# Reading a minibinder interface on Venom protein family 1 protein 1

The target is Venom protein family 1 protein 1, possibly a single domain of it: MKSFIVVLCCLFAITYGQTDLPAIRRNARFQRNLALVALHNQIFGAEGVENGLAKTQEEKVCILNVKEAALEEGNIVLDETVGKIIPEVERLSTSGTEAEIKAFLDKTDYPAYKKSAMNEFKQKIMTWIPAVQGKMAACRK

The starting binder has 65 residues and four helices: MEELKKAAKEFLKKAIEFSKENFDDPLDDEEIEFYEEMFENVDESFFKKFKENLGIDEFFKKALK

The predicted pose of the binder on its target:
Amino acid sequence: MKSFIVVLCCLFAITYGQTDLPAIRRNARFQRNLALVALHNQIFGAEGVENGLAKTQEEKVCILNVKEAALEEGNIVLDETVGKIIPEVERLSTSGTEAEIKAFLDKTDYPAYKKSAMNEFKQKIMTWIPAVQGKMAACRK
Amino acid sequence: MEELKKAAKEFLKKAIEFSKENFDDPLDDEEIEFYEEMFENVDESFFKKFKENLGIDEFFKKALK
Repeated sequence: MKSFIVVLCCLFAITYGQTDLPAIRRNARFQRNLALVALHNQIFGAEGVENGLAKTQEEKVCILNVKEAALEEGNIVLDETVGKIIPEVERLSTSGTEAEIKAFLDKTDYPAYKKSAMNEFKQKIMTWIPAVQGKMAACRK
Repeated sequence: MEELKKAAKEFLKKAIEFSKENFDDPLDDEEIEFYEEMFENVDESFFKKFKENLGIDEFFKKALK
């Protein structure tokens, strides 16, 4: 009786506590996509402010070029932080063997990864976003 | 502008709901607070383009693929 209840609790905990590869893929893609929208909103906001202060077409072109470079660099920031796990997850989802997927799931604490990745993202953008706007402002000097 | 600010808040609200409905590890309170700050200064041109070209439901469908 006691061991049967323990077995049921373990099976139930396994069901709730385990994340399969498709679940990790969906969560990681959602996390990156949401961070992308938030980051782009900040970059476009900075462009809007600085473009409104620009006096010449040359300054506006300079600001636009900084924005375009920032959008590209922002994808790298995302891929190094909240998206860091995605290339391996996508490869395993497309062409991974059952053994490779099991090894990945056994070694991966996805909730801990997600928290750490979000903290890395926050830390990087705290200085990076002001720096991007500073580059745009330099276009007007 | 007021419509785009409302759309940005509704987008984040829908993202929070989607997260709770679809994941064992949804957005937590710290993540929600962070995103509320990130969307506080809504850029009109970005969200207008986002609303016109990619709806809220299509955004989240891509995450589920």

The site is mostly helical, spanning target residues 25–47 and 110–125. All structures and binding outcomes here are computed, not measured. Each variant carries swaps in the binder and is compared with the template, the best design so far.

## Variant 1

Q: Loop residue Asp25 forms a salt bridge with target Lys114, and Ala63 in helix 4 touches target Phe30. Is Asp25Asn/Ala63Gly predicted to strengthen or weaken binding?

A: Neither; predicted binding stays about the same. Asn25 loses the bridge but keeps its backbone hydrogen bonds, and Gly63 bonds to target Arg29. A new bridge from binder Glu30 to target Lys115 may compensate.

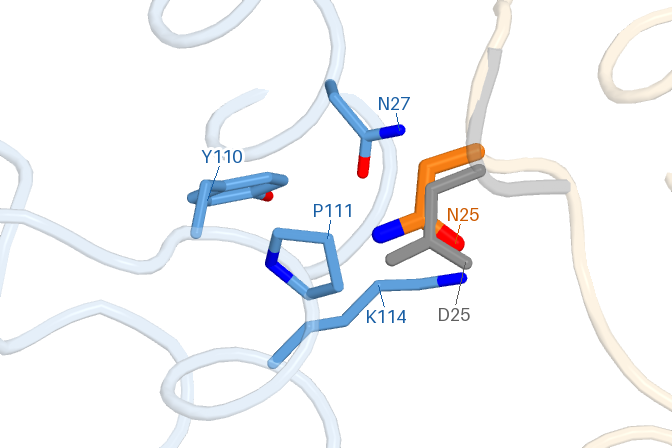
Asp25Asn with target Asn27, Tyr110, Pro111 and Lys114; close-ups show the old side chain gray, the new one orange and target residues blue. Here and below, any dashes link polar atoms that lie close in one sampled model; some don't hold up in repeat predictions, and the text doesn't count them.

## Variant 2

Q: Asp25 pairs with target Lys114, while Phe39 in helix 2 rests on target Val37, Ala38 and Asn41. Say we make Asp25Gln/Phe39Arg. Gain, loss or no real change?

A: A large predicted loss, with no reliable binding arrangement. Since position 25 has already tolerated losing its charge, arginine against a largely nonpolar patch is the likelier cause.

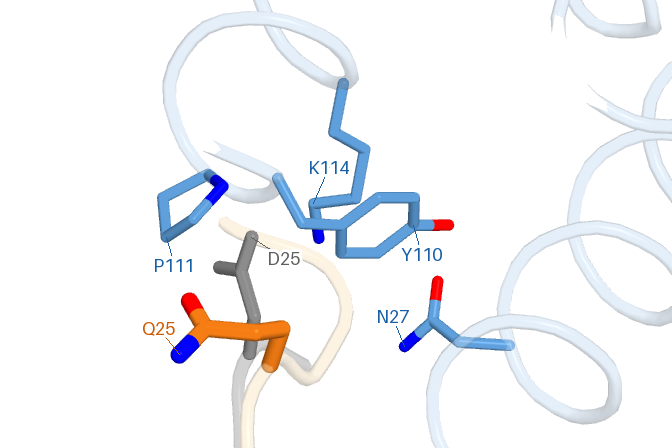
Asp25Gln with target Asn27, Tyr110, Pro111 and Lys114.

## Variant 3

Q: Loop residue Asp43 contacts target Asn41, Phe44 and Gly45; Ser45 in helix 3 grazes target Phe44. Does binding rise after Asp43Ser/Ser45Glu?

A: Yes, it is predicted to rise, and this becomes the template. Ser43 keeps the backbone hydrogen bond to target Asn41 and now also nestles against it. Glu45 leans on target Phe44, despite the like charge of nearby target Glu47. Either closer fit could help.

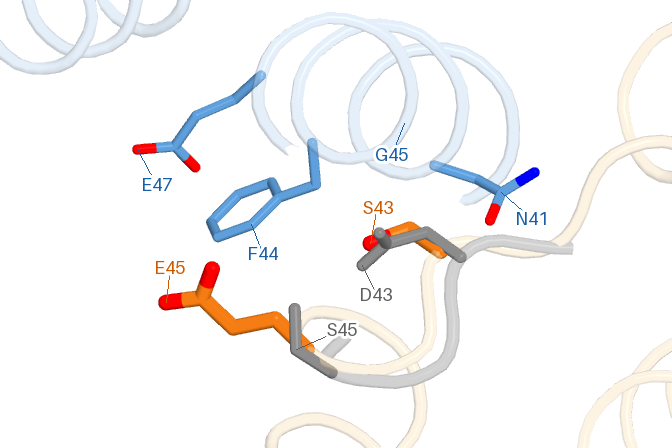
Asp43Ser/Ser45Glu with target Asn41, Phe44, Gly45 and Glu47.

## Variant 4

Q: Loop residue Leu27 covers target Phe30 and Leu34; Tyr35 in helix 2 meets target Leu34, Ala35, Ala38 and Met118. Would Leu27Lys/Tyr35Pro bind better or worse than the template?

A: Far worse by prediction, and no convincing complex forms. Lysine brings charge to a greasy surface, while proline removes a ring and probably disrupts the helix.

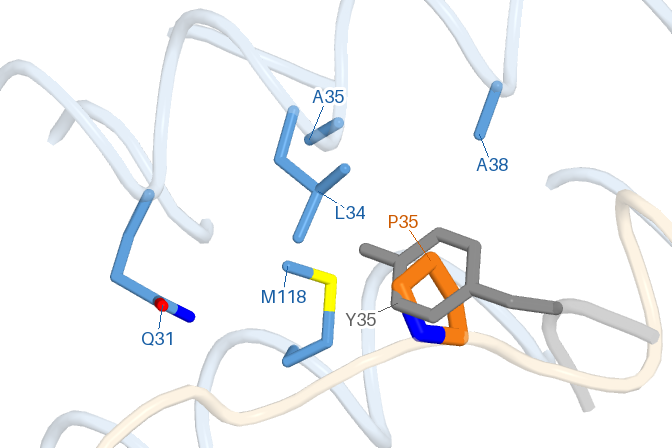
Tyr35Pro with target Gln31, Leu34, Ala35, Ala38 and Met118.

## Variant 5

Q: In the loop, Pro26 makes a backbone hydrogen bond to target Lys114, and Leu27 touches target Phe30 and Leu34. Where does Pro26Val/Leu27Phe stand relative to the template?

A: Behind it in predicted binding. Phe27 keeps both partners, but Val26 has no lasting contact, and binder Asp25 loses its backbone bonds. Proline may hold this loop in shape.

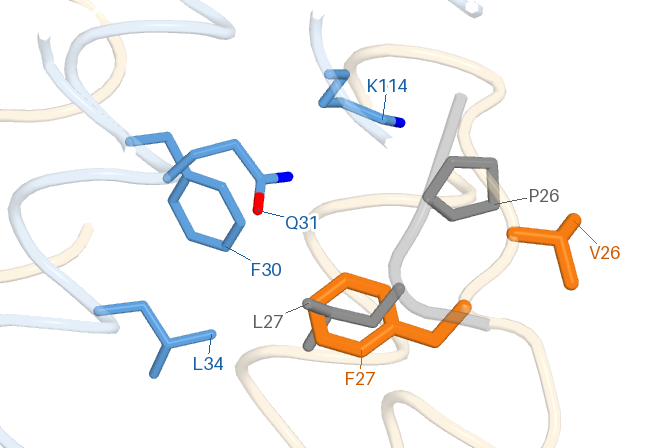
Pro26Val/Leu27Phe with target Phe30, Gln31, Leu34 and Lys114.

## Variant 6

Q: Phe18 in helix 1 touches target Phe30; loop residue Phe23 lies against target Arg26, Asn27 and Phe30. Is Phe18Leu/Phe23Tyr predicted to strengthen or weaken binding?

A: Predicted to weaken it greatly. Leu18 no longer holds target Phe30, while Tyr23 keeps all three neighbors. The missing ring or the added hydroxyl could be responsible.

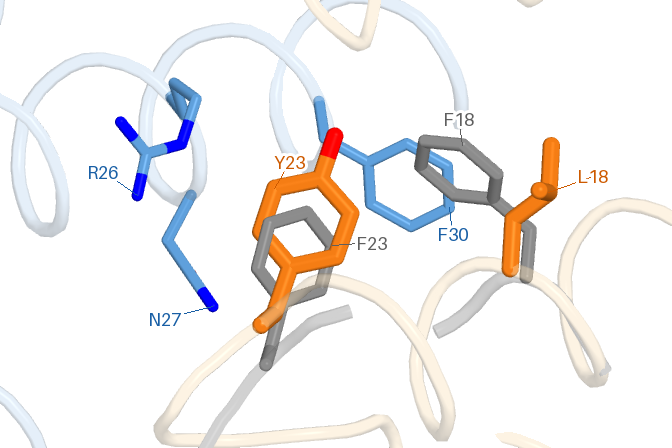
Phe18Leu/Phe23Tyr with target Arg26, Asn27 and Phe30.

## Variant 7

Q: Phe46 in helix 3 spans target Val37, His40, Asn41 and Phe44, and Ala63 starts out against target Phe30. With Phe46Val/Ala63Pro, is there a gain, a loss or no real change?

A: A predicted loss. The smaller Val46 misses target Val37, and Pro63 only brushes target Asn33. Proline may also distort helix 4.

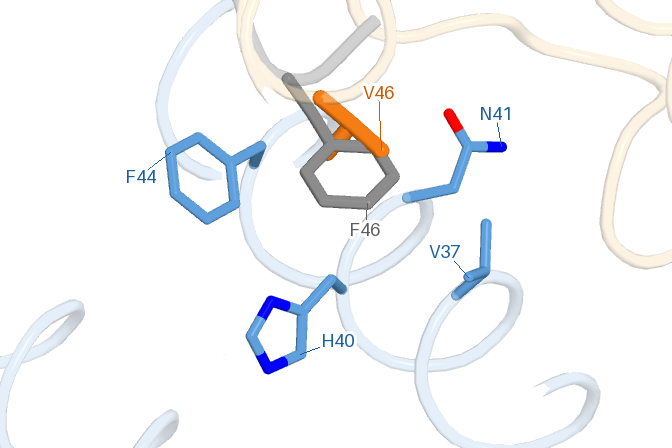
Phe46Val with target Val37, His40, Asn41 and Phe44.

## Variant 8

Q: Met38 in helix 2 contacts target Ala38, Asn41, Gln42 and Ile125; Phe46 covers the patch around target Val37. Determine whether binding rises after Met38Trp/Phe46Asp.

A: No, predicted binding falls sharply. Trp38 keeps most contacts, but three backbone hydrogen bonds to target Asn41 disappear across the interface. Asp46 touches only target Phe44 and sits near target Glu47, suggesting both poorer packing and repulsion.

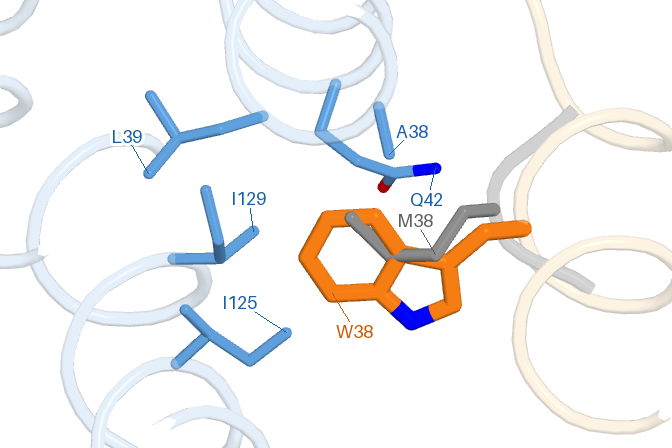
Met38Trp with target Ala38, Leu39, Gln42, Ile125 and Ile129.

## Variant 9

Q: Phe39 sits on target Val37, Ala38 and Asn41; Leu64 in helix 4 skims target Arg26. Would Phe39Tyr/Leu64Val bind better or worse?

A: Much worse, according to the prediction. Both positions keep their partners, so the contacts do not explain it. Burying tyrosine's hydroxyl is one possible cost.

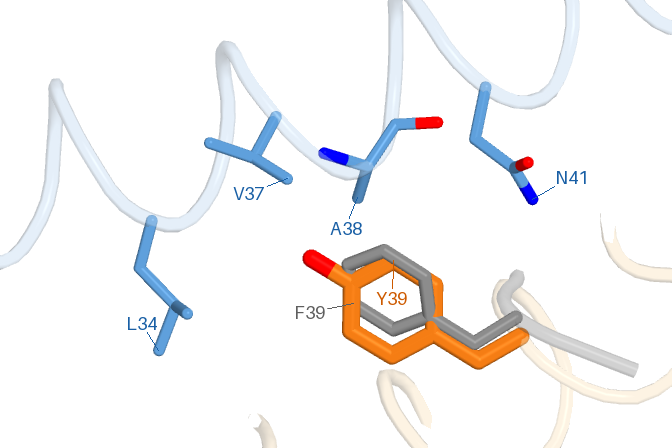
Phe39Tyr with target Leu34, Val37, Ala38 and Asn41.

## Variant 10

Q: Loop residue Glu40 has no regular partner on the target, and Glu45 leans on target Phe44. Where does Glu40Lys/Glu45Ser stand?

A: Level with the template in predicted binding, so the template stays. Lys40 makes no lasting contact, and Ser45 just grazes target Phe44. This hints that Ser43 mattered more in variant 3.

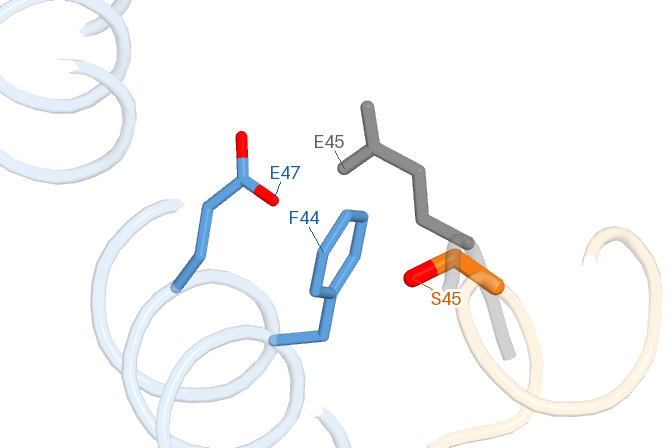
Glu45Ser with target Phe44 and Glu47.

## Variant 11

Q: Glu31 in helix 2 bridges to target Lys114 and touches target Met118; Phe60 in helix 4 meets target Phe30. Is Glu31Tyr/Phe60Leu predicted to strengthen or weaken binding?

A: Predicted to weaken it. Tyr31 trades the salt bridge for a hydrogen bond to the backbone of target Lys115, while Leu60 still reaches target Phe30. The lost charge pair is a plausible cause.

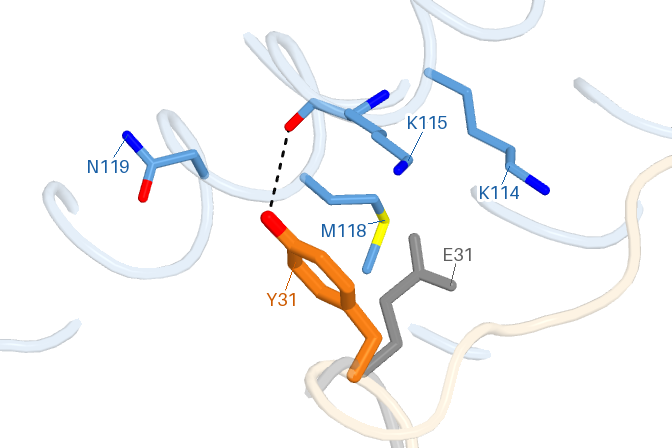
Glu31Tyr with target Lys114, Lys115, Met118 and Asn119.

## Variant 12

Q: Phe11 in helix 1 covers target Leu34 and Val37, and Phe50 in helix 3 also touches that valine. Say we introduce Phe11Lys/Phe50Gly. Gain, loss or no real change?

A: A predicted loss. Neither new residue engages the target, and binder Ser43, Glu45 and Phe47 lose packing too. The rings probably support both fold and interface.

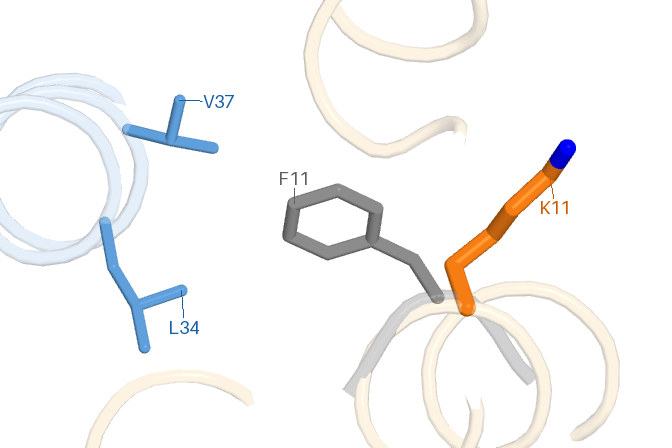
Phe11Lys with target Leu34 and Val37.

## Variant 13

Q: Loop residue Leu54 has no stable target contact, and Lys62 in helix 4 lightly touches target Arg29. Does binding rise after Leu54Gly/Lys62Glu?

A: Yes, it rises in the prediction, giving a new template. Glu62 forms a salt bridge with target Arg29, replacing like charges with opposite ones. That is the likely reason, though Gly54, still without a partner, could help its loop turn.

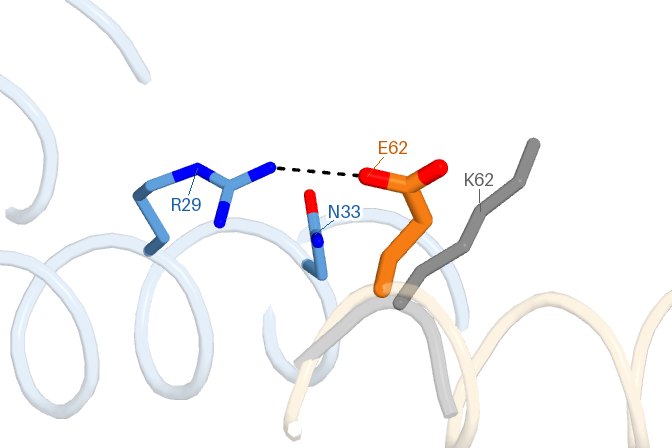
Lys62Glu with target Arg29 and Asn33.

## Variant 14

Q: Ile56 in helix 4 makes no steady target contact; the terminal Lys65 has a backbone hydrogen bond to target Arg25. Would Ile56Ala/Lys65Glu bind better or worse?

A: Worse, by prediction. Glu65 keeps that bond and Ala56 remains unengaged, but binder Glu62 loses its bridge to target Arg29. Helix 4 may have shifted.

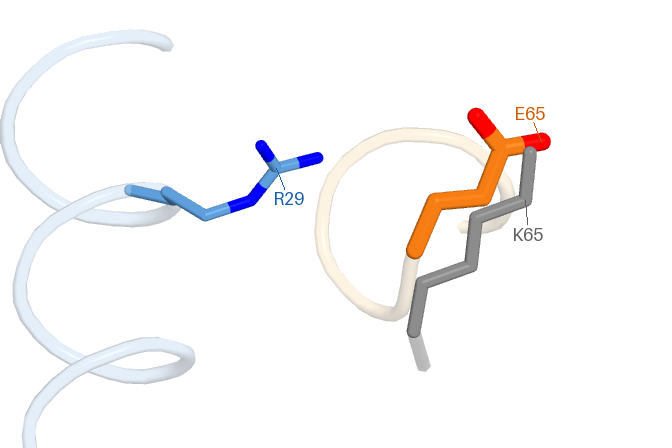
Lys65Glu with target Arg29.

## Variant 15

Q: Asp25 bridges to target Lys114, and Met38 reaches target Ala38, Gln42 and Ile125. Where does Asp25Val/Met38Ala stand?

A: Level in predicted binding, leaving the template unchanged. Val25 lies on target Tyr110 and Pro111, and binder Ala38 retains only a backbone bond to target Asn41. The new nonpolar contact may offset the losses, or neither original side chain may be essential.

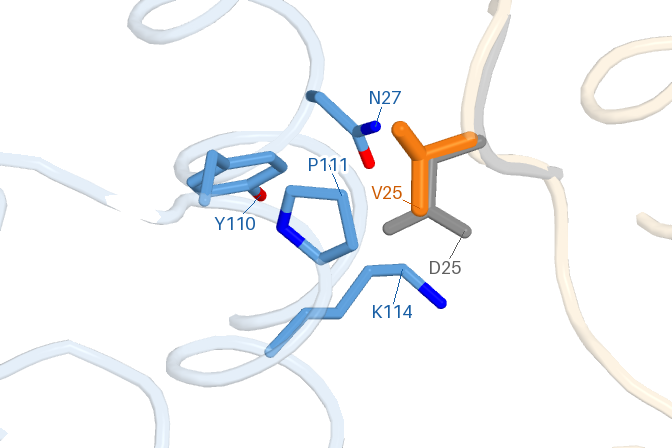
Asp25Val with target Asn27, Tyr110, Pro111 and Lys114.

## Variant 16

Q: Phe11 touches target Leu34 and Val37; Phe23 touches target Arg26, Asn27 and Phe30. Is Phe11Met/Phe23Tyr predicted to strengthen or weaken binding?

A: Predicted to weaken it severely. Met11 loses target Leu34, while Tyr23 adds a hydrogen bond to the backbone of target Arg26. Both Tyr23 variants fare very poorly, which casts suspicion on the hydroxyl without isolating it.

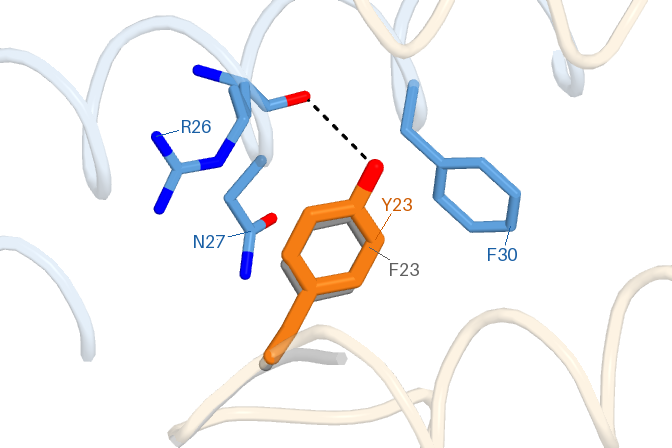
Phe23Tyr with target Arg26, Asn27 and Phe30.

## Variant 17

Q: Asp25 contacts target Asn27, Pro111 and Lys114; Phe46 spans target Val37, His40, Asn41 and Phe44. Does Asp25Gly/Phe46Thr bring a gain, a loss or no real change?

A: A large predicted loss. Gly25 keeps only a backbone bond to target Lys114. Thr46 hydrogen-bonds to target Asn41 but abandons the other three partners. Polar bonds seem a poor substitute for the broad ring, although glycine may also loosen the loop.

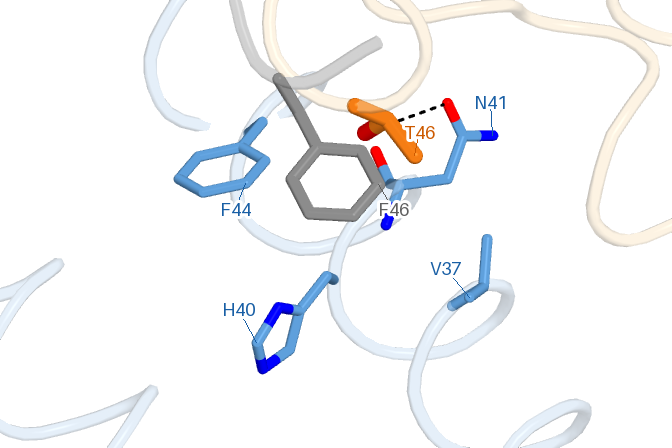
Phe46Thr with target Val37, His40, Asn41 and Phe44.

## Variant 18

Q: Phe23 rests on target Arg26, Asn27 and Phe30, and Phe59 in helix 4 on target Phe30, Asn33 and Leu34. Determine whether binding rises after Phe23Leu/Phe59Met.

A: No, it is predicted to fall. Leu23 keeps its neighbors, but Met59 leaves target Phe30 and Leu34, contacting Asn33 and Val37. Flat rings may fit this surface more closely.

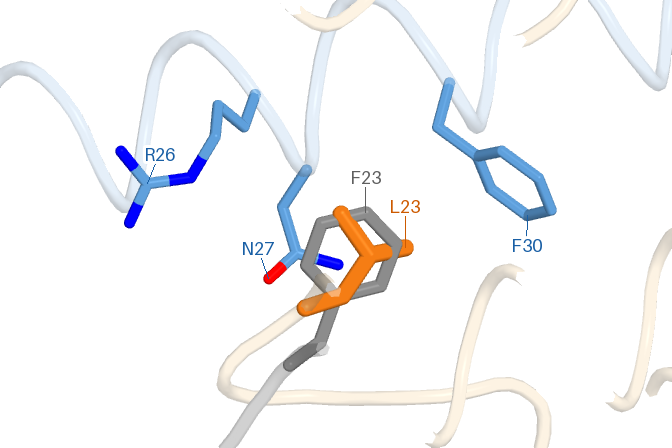
Phe23Leu with target Arg26, Asn27 and Phe30.

## Variant 19

Q: Neither Met1 at the chain's start nor Leu4 in helix 1 has a steady target contact. Would Met1Ser/Leu4Ile bind better or worse?

A: Better, by prediction, so it becomes the template. Neither new residue engages the target, and binder Ala15 loses touch with target Leu34. The contacts leave this gain unexplained.

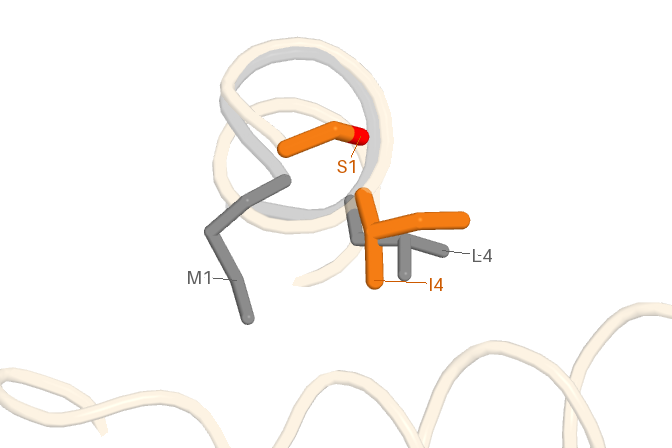
Met1Ser/Leu4Ile, with no target residue close enough to draw.

## What this target wants from a binder

The best design is variant 19, which carries Met1Ser/Leu4Ile/Asp43Ser/Ser45Glu/Leu54Gly/Lys62Glu and is predicted to bind far better than the start: SEEIKKAAKEFLKKAIEFSKENFDDPLDDEEIEFYEEMFENVSEEFFKKFKENGGIDEFFKEALK

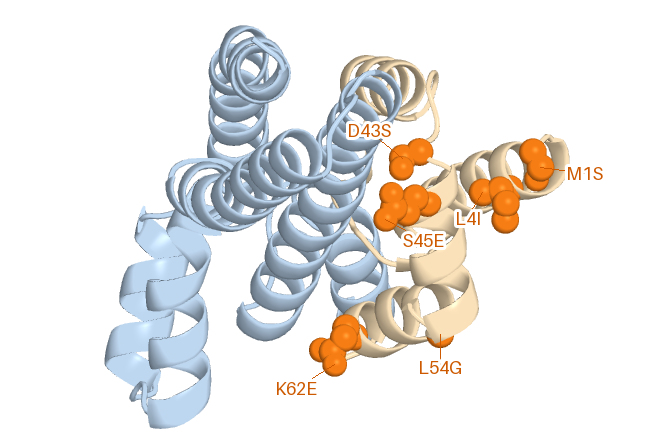
The final complex, with the target pale blue, the binder pale orange and side chains that differ from the start as orange spheres.

Because swaps come in pairs, lessons about single positions are inferences. The predictions favor phenylalanines at binder positions 11, 18, 23, 39, 46, 50 and 59, covering the target's nonpolar strip of Phe30, Leu34, Val37 and Phe44. Binder Leu27 and Tyr35 extend that cover, and Pro26 appears to shape the loop. Binder Phe34, never varied, lies against target Met118, Phe121, Lys122 and Ile125.

At the edges, the predictions favor glutamates at binder positions 31 and 62, facing target Lys114 and Arg29, and a small serine at 43 beside target Asn41. Binder positions 25, 38, 40 and 45 tolerate some swaps.

The predictions argue against shrinking the aromatic side chains, putting charge on the nonpolar strip, placing proline within helices, or adding a hydroxyl to binder Phe23 or Phe39.